# Designing a nanobody against an RIIa domain-containing protein

The target is an RIIa domain-containing protein from *Rhodosorus marinus*, possibly a single domain of it: MEEASAEEDLISEVEAVLRELTKECLRTQPKDMPGFCRSFLAPGSSGSEPDPVRPGLKQRPDDWLEFSTELEQTLKDLTKACLLEKPRDVRNFCYSYFQRRIGNK

The starting binder is a nanobody: EVQLVESGGGLVQAGGSLRLSCAASGSISRIVWAGWYRQAPGKQRVVVASIISPSFILYSNSVKGRFTISRDNAKNTVYLQMNSLKPEDTAVYYCWLLDADGLEYWGQGTQVTVSS

The predicted pose of the binder on its target:
Amino acid sequence: MEEASAEEDLISEVEAVLRELTKECLRTQPKDMPGFCRSFLAPGSSGSEPDPVRPGLKQRPDDWLEFSTELEQTLKDLTKACLLEKPRDVRNFCYSYFQRRIGNK
Amino acid sequence: EVQLVESGGGLVQAGGSLRLSCAASGSISRIVWAGWYRQAPGKQRVVVASIISPSFILYSNSVKGRFTISRDNAKNTVYLQMNSLKPEDTAVYYCWLLDADGLEYWGQGTQVTVSS
């Protein structure tokens, strides 16, 4: 019973982080998605501070399928990692997740 | 101007079923992510289910196996099929959509009441 409640709290926290991340990725449509996601999640970043036109360019209609496919796969992989590891601080876990992905390039 | 129109709520006995629908009115960009949230009396609004694609669906554990979220992209509509309803499912259910421009939309909510 306590385990089921803890899992529901985890799912809600993961969903909240994914929702904010997805919203910003859609607004900016970054070419370097792991780099953008790490920067957005970095400690001390507000994520909503306006530098209104610098990250990413929304100029490639023919690229939408490629972008949306990468976004969906990124969110799936991140979600799986969160549900497996069950971190206490989901946002910080997601930041570290992208740090490791960038480091493995 | 975009507004979300929710329908399908109501009163149902425990063990029963309801199907919620949420349709966007007006001009909306491609819907990327859609979901249903609920708020029980005295509680915070929490996620019930959300869907990006048929292969990326997230359910809260309390509804997994009983509720099914789906979407019809041609109609800009998202659905929540609720089976095996329990009194604990009693809440106001809110539709949420996120479009390709990163804009969020929330419905006004529809009441679901499950009597024992």

The site is helical. One stretch of the target presents Glu7, Glu8, Ile11, Glu15, Leu18, Arg19, Thr22, Lys23 and Leu26, and a later one presents Trp64, Leu71, Glu72, Leu75, Lys76 and Thr79. Numbering is sequential along each chain and follows no antibody scheme.

Every structure and effect described here is a model's prediction, plausible but untested by experiment. Each variant is built on, and compared with, the best design so far, called the incumbent. Edited positions always belong to the binder.

## W96D

Trp96, in CDR3, lies against the target's Arg19. If W96D is applied, binding is predicted to go down, and the model finds no reliable pose. Aspartate complements arginine's charge, but it is probably too short to replace the broad face of a ring.

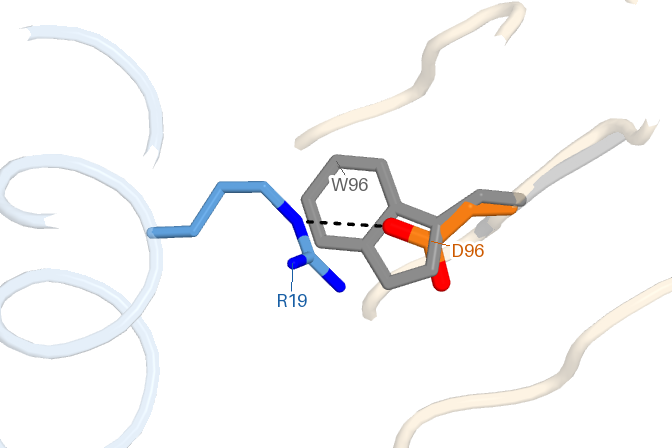
W96D beside the target's Arg19, with the old side chain gray, the new one orange and target residues blue. Each close-up shows one of several predicted models, with close polar atoms joined by dashes; a bond that most other predictions lack is treated as absent in the text.

## A100V

Ala100, also in CDR3, rests on the target's Trp64. For the A100V variant, we'd expect weaker binding than the incumbent's. No dependable complex emerges, so there are no contacts to interpret, but extra hydrophobic bulk does not seem to help here.

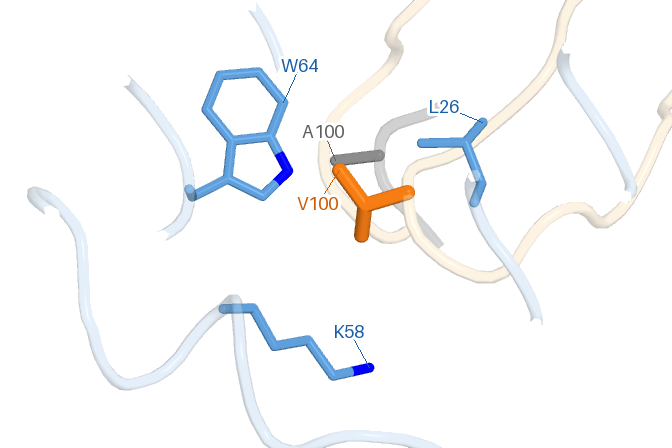
A100V with the target's Leu26, Lys58 and Trp64.

## W96F/A100E

These edits replace the residues touching the target's Arg19 and Trp64, respectively. Per the model, the pair probably boosts affinity, and it becomes the incumbent.

Phe96 and Glu100 keep the same partners. Binder Trp33 and Ser50 gain contact with target Glu15, and binder Tyr37 now packs against target Arg19. A smaller ring at 96 may let its neighbours settle closer, but neither edit is tested alone, so the credit is shared.

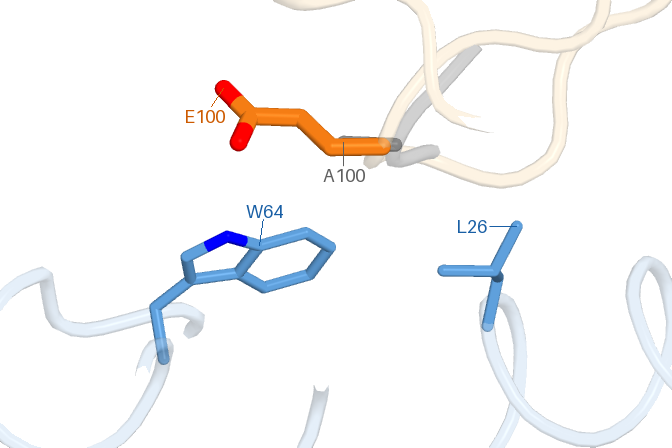
A100E with the target's Leu26 and Trp64.

## Y59N

Tyr59, in CDR2, only grazes the target's Ile11. In the predictions, Y59N appears to compromise binding, and the placement of the binder becomes uncertain. So marginal a contact does not explain the loss.

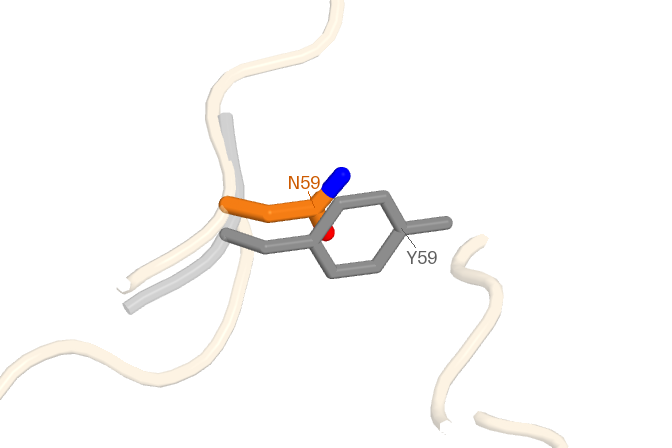
Y59N, with no target residue near enough to draw.

## Y59E

The same peripheral tyrosine now becomes glutamate. Y59E is predicted to be unfavorable for binding.

Glu59 still brushes target Ile11, but binder Ser50 and Ser53 lose their hydrogen bonds to target Glu15 and Glu72, and binder Phe56 leaves target Leu75. These distant losses suggest that the tyrosine helps position CDR2.

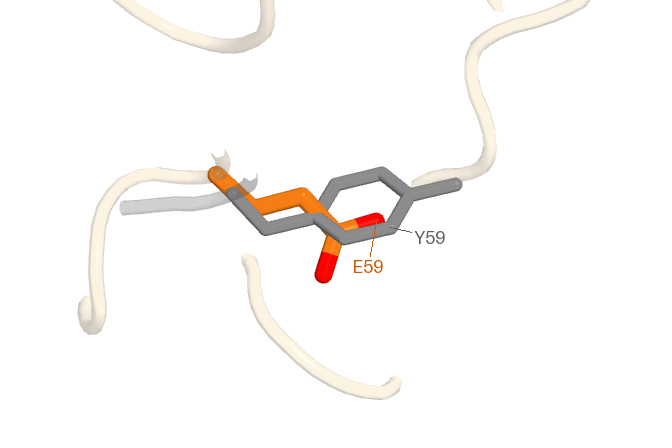
Y59E, with no target residue close enough to appear.

## Y59D

Here Tyr59, at the fringe of target Ile11, becomes aspartate. With Y59D applied, binding is expected to fall, and no trustworthy pose is found. Neutral and acidic replacements both lose, which points to the missing ring more than to charge.

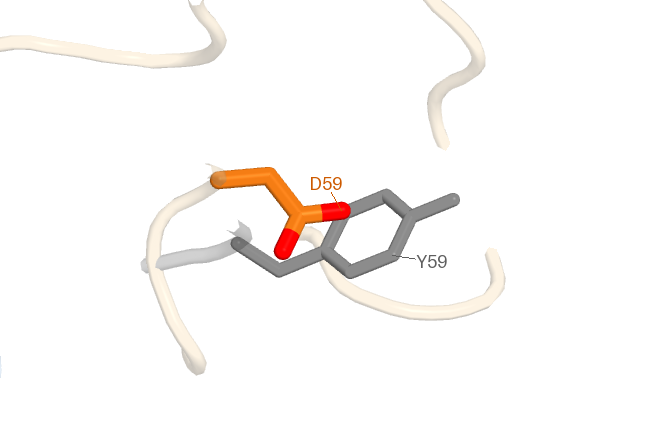
Y59D, with no target residue within drawing range.

## S55L

Ser55, in CDR2, hydrogen-bonds to the target's Lys76. For S55L, we'd expect binding on par with the incumbent's, so the serine stays. Leucine cannot form that bond and only skims the lysine, implying that the bond contributes little.

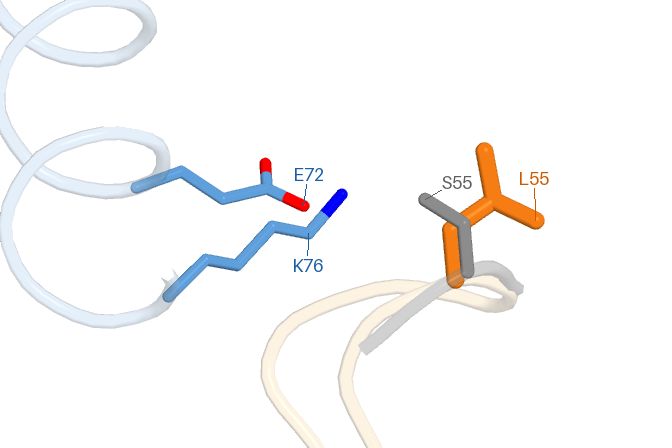
S55L with the target's Glu72 and Lys76.

## L58F/L98I

In the incumbent, Leu58 of CDR2 lightly touches target Glu15, Leu18 and Thr79, while Leu98 of CDR3 sits against target Thr22, Lys23 and Leu26. Per the model, L58F/L98I probably lowers affinity sharply.

No credible pose remains. A bulky ring at 58 or branching near the backbone at 98 could spoil the fit against the helix, and this pair cannot tell us which.

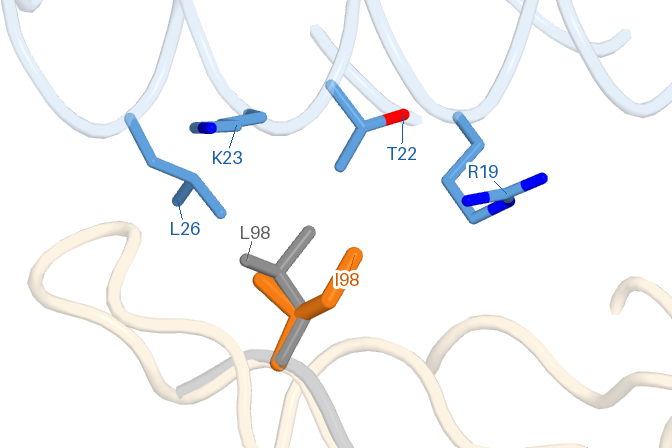
L98I, laid onto the earlier design's pose, with the target's Arg19, Thr22, Lys23 and Leu26.

## E100L

Glu100 lies against the target's Trp64. In the model, E100L appears to compromise binding severely, leaving no reliable pose. Leucine looks like a natural partner for tryptophan, but as with valine, a larger hydrophobic group fares poorly. The position may be too exposed to solvent to reward one.

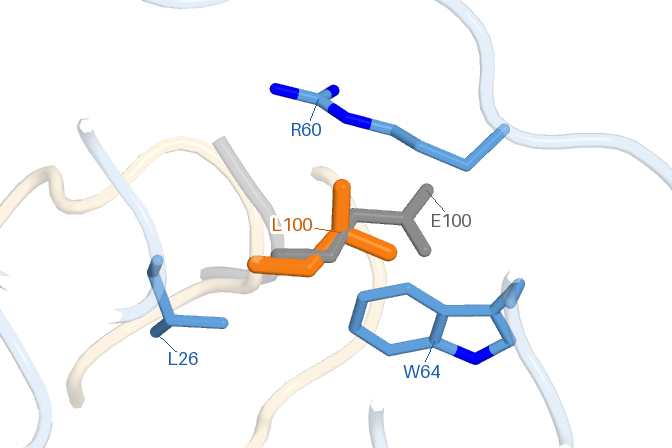
E100L with the target's Leu26, Arg60 and Trp64.

## W33Q

Trp33, in CDR1, covers target Glu15, Leu18, Arg19 and Thr22. W33Q is predicted to favor binding and joins the incumbent.

Gln33 only brushes target Glu15, Arg19 and Thr22. Binder Phe56 picks up target Leu18, while binder Ser50 loses its bond to target Glu15. The tryptophan may have crowded this largely polar patch, which a slim, flexible amide could suit better. More contact is not always better contact.

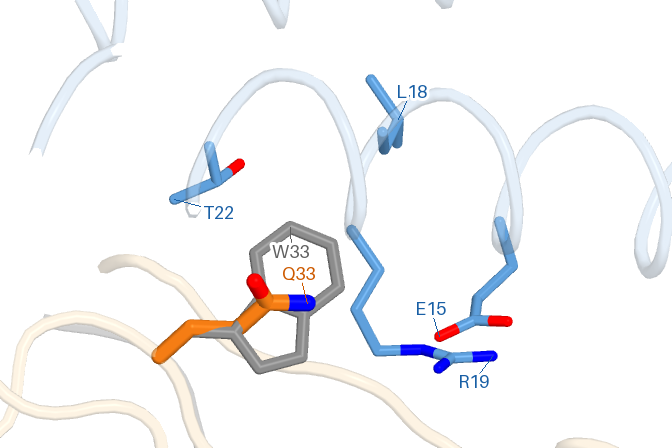
W33Q with the target's Glu15, Leu18, Arg19 and Thr22.

## R30F/L58F

Arg30, in CDR1, leans on target Trp64, and Leu58 now packs against target Ile11 and Glu15. If R30F/L58F is applied, predicted binding drops steeply, with no well-defined complex. Both variants containing Phe58 fare badly, which hints at limited room, though each carries a second edit.

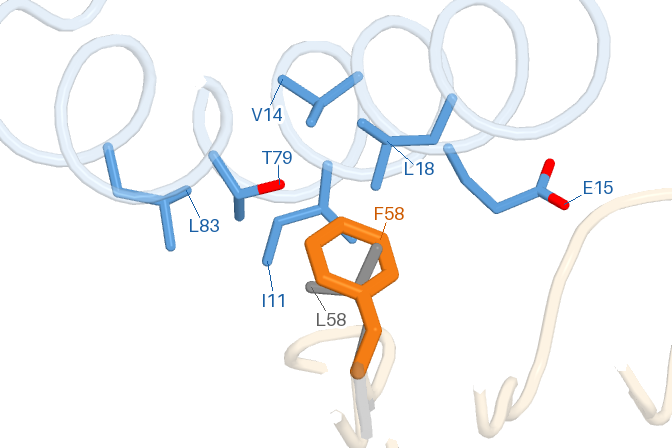
L58F with the target's Ile11, Val14, Glu15, Leu18, Thr79 and Leu83.

## R30K/L58P

The same residues, facing target Trp64 and target Ile11 and Glu15, now become lysine and proline. For this variant, we'd expect much weaker binding than the incumbent's.

Lys30 finds no stable partner, and Pro58 retains only target Glu15. Binder Val32 loses target Leu26 and Trp64, and binder Ser53 loses target Glu72. A new hydrogen bond from binder Gln33 to target Thr22 does not compensate. Proline may distort the strand, although the lysine could also contribute.

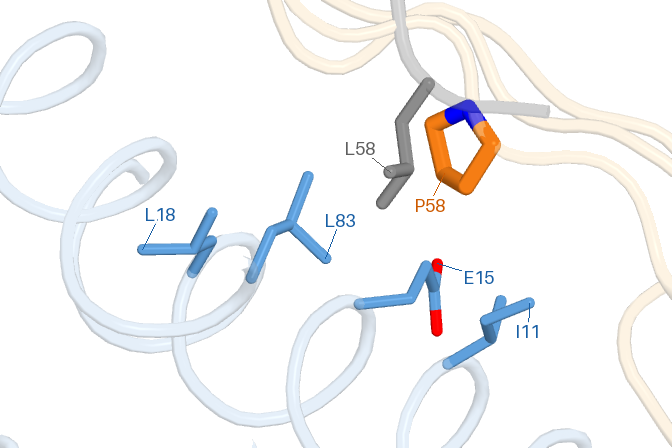
L58P with the target's Ile11, Glu15, Leu18 and Leu83.

## S53E

Ser53, in CDR2, hydrogen-bonds to the target's Glu72. Per the model, S53E probably lowers affinity by a wide margin.

Glu53 hardly reaches that residue. Binder Pro54 moves against it, and binder Ser55 loses its bond to target Lys76. The likely cause is that a hydrogen-bond donor has become a negative charge facing another negative charge.

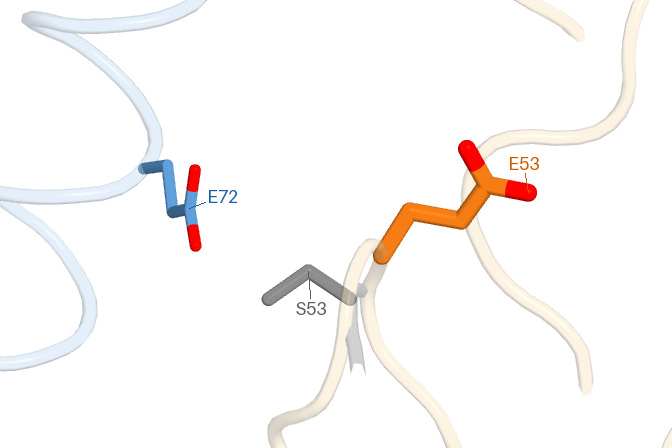
S53E with the target's Glu72.

## F56L/D99G

Phe56, in CDR2, spans target Leu18, Leu75, Lys76 and Thr79, while Asp99, in CDR3, just reaches target Leu26. In the predictions, F56L/D99G appears to weaken binding.

Leu56 keeps those partners except Leu18, Gly99 remains marginal, and binder Arg30 comes off target Trp64. Glycine may loosen CDR3, but its effect cannot be separated from the leucine's.

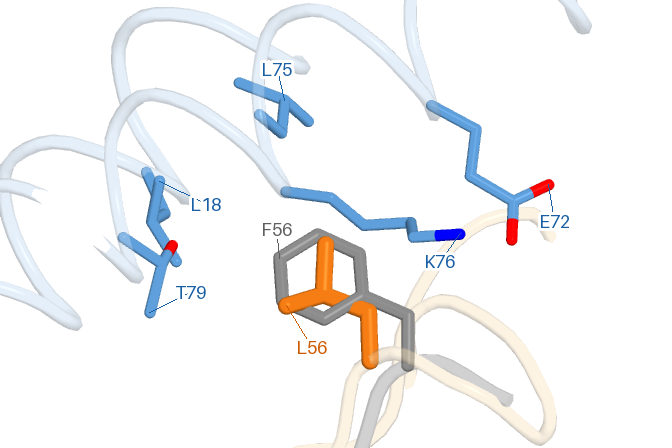
F56L with the target's Leu18, Glu72, Leu75, Lys76 and Thr79.

## V32Y

Val32, in CDR1, touches target Leu26 and Trp64. V32Y is computed to be favorable for binding and is carried forward.

Tyr32 packs against target Thr22, Leu26 and Leu71, bridging the two helical stretches. The ring plausibly fills a mostly nonpolar space that valine cannot span. The gain comes even though position 32 and binder Arg30 both leave target Trp64, and binder Phe56 leaves target Leu18.

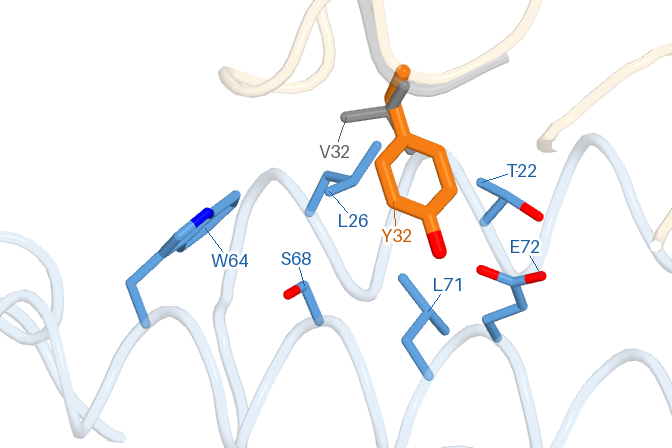
V32Y with the target's Thr22, Leu26, Trp64, Ser68, Leu71 and Glu72.

## F56T

Phe56 now rests on target Leu75, Lys76 and Thr79. If F56T is applied, binding is predicted to stay flat, so the incumbent stands.

Thr56 holds only target Thr79, and binder Ser55 loses target Lys76. However, binder Tyr32 gains a hydrogen bond to target Glu72, and binder Ile52 shifts from that residue to target Leu18. Such rearrangements may offset the missing ring.

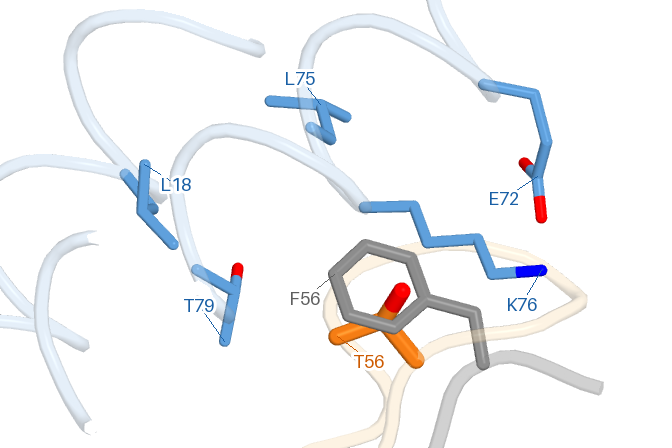
F56T with the target's Leu18, Glu72, Leu75, Lys76 and Thr79.

## E104Y

Glu104, in CDR3, forms a salt bridge with the target's Lys23. For E104Y, we'd expect weaker binding than the incumbent's. Tyr104 lies against target Arg19 and Lys23 and hydrogen-bonds to the backbone of that arginine. On this basic patch, those contacts apparently do not repay the lost charge pairing.

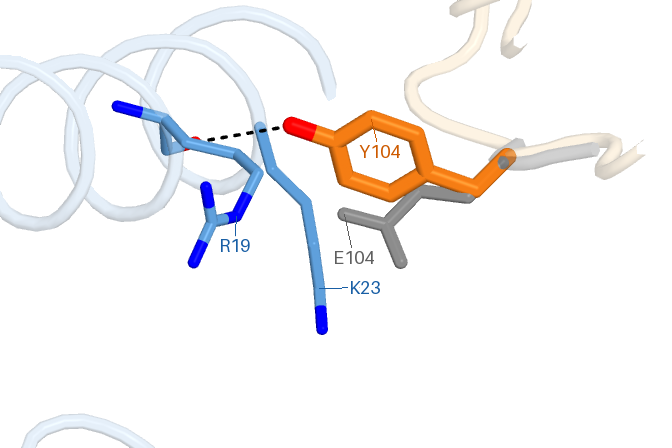
E104Y with the target's Arg19 and Lys23.

## E100L in the Gln33/Tyr32 background

Glu100 still touches target Trp64, but CDR1 has since changed. Per the model, E100L probably lowers affinity, though less drastically than before. This time a pose holds, with Leu100 against the same tryptophan. Since the contact survives, the loss may reflect glutamate's charge or its compatibility with water.

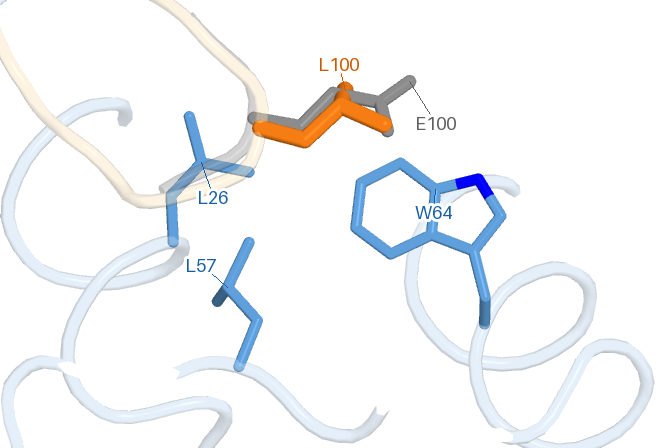
E100L with the target's Leu26, Leu57 and Trp64.

## L58I/D99S

Leu58 packs against target Ile11 and Glu15, and Asp99 grazes target Leu26. In the model, L58I/D99S appears to be neutral, and it is not adopted. Ile58 lightly touches target Ile11 and Leu18, and Ser99 stays peripheral. A leucine-sized aliphatic residue seems tolerable at 58, and the charge at 99 seems dispensable.

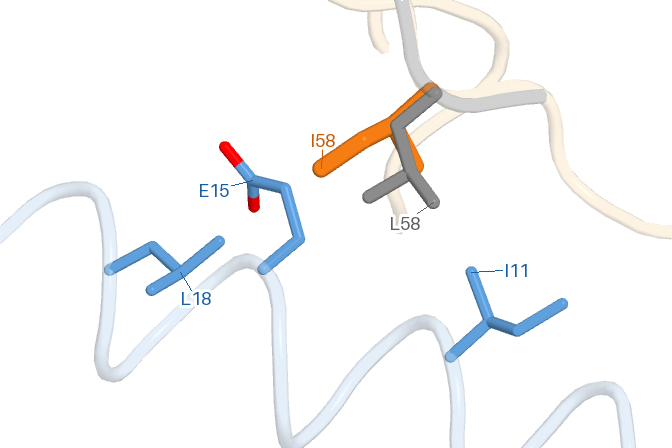
L58I with the target's Ile11, Glu15 and Leu18.

## The resulting design

The best design carries V32Y/W33Q/W96F/A100E. It is predicted to bind far better than the starting nanobody, and the model is confident of its interface.

Its sequence is: EVQLVESGGGLVQAGGSLRLSCAASGSISRIYQAGWYRQAPGKQRVVVASIISPSFILYSNSVKGRFTISRDNAKNTVYLQMNSLKPEDTAVYYCFLLDEDGLEYWGQGTQVTVSS

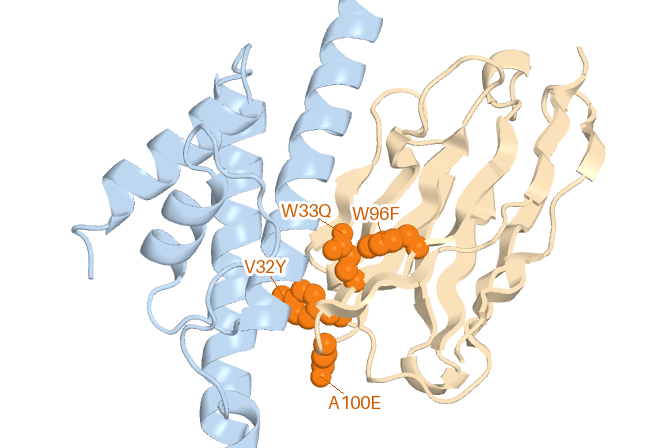
The final complex, with the target pale blue, the binder pale orange and side chains that differ from the start as orange spheres.

## What this target wants from a binder

The predictions favor nonpolar packing around target Thr22 and Leu26, supplied by binder Tyr32, which also reaches target Leu71, and by binder Leu98. Beside target Arg19, they favor an aromatic ring at binder position 96 and glutamine over tryptophan at 33.

Polar contacts surround this core. Binder Glu104 and Asp101 pair with target Lys23 and Lys58, and a small donor at binder position 53 suits target Glu72. Glutamate at binder position 100, against target Trp64, outperforms leucine. The unedited framework also takes part: binder Tyr37 hydrogen-bonds to target Glu15 and Arg19, while binder Ser60, Asn61 and Ser62 engage the acidic Glu7 and Glu8 of the target.

In CDR2, the predictions favor keeping Tyr59 and a medium aliphatic residue at 58, while positions 55 and 56 allow some variation. They argue against acids at 53, 59 or 96, larger hydrophobic residues at 100, and giving up the charge at 104. Phenylalanine and proline at 58 also look risky, although both appear only alongside other edits.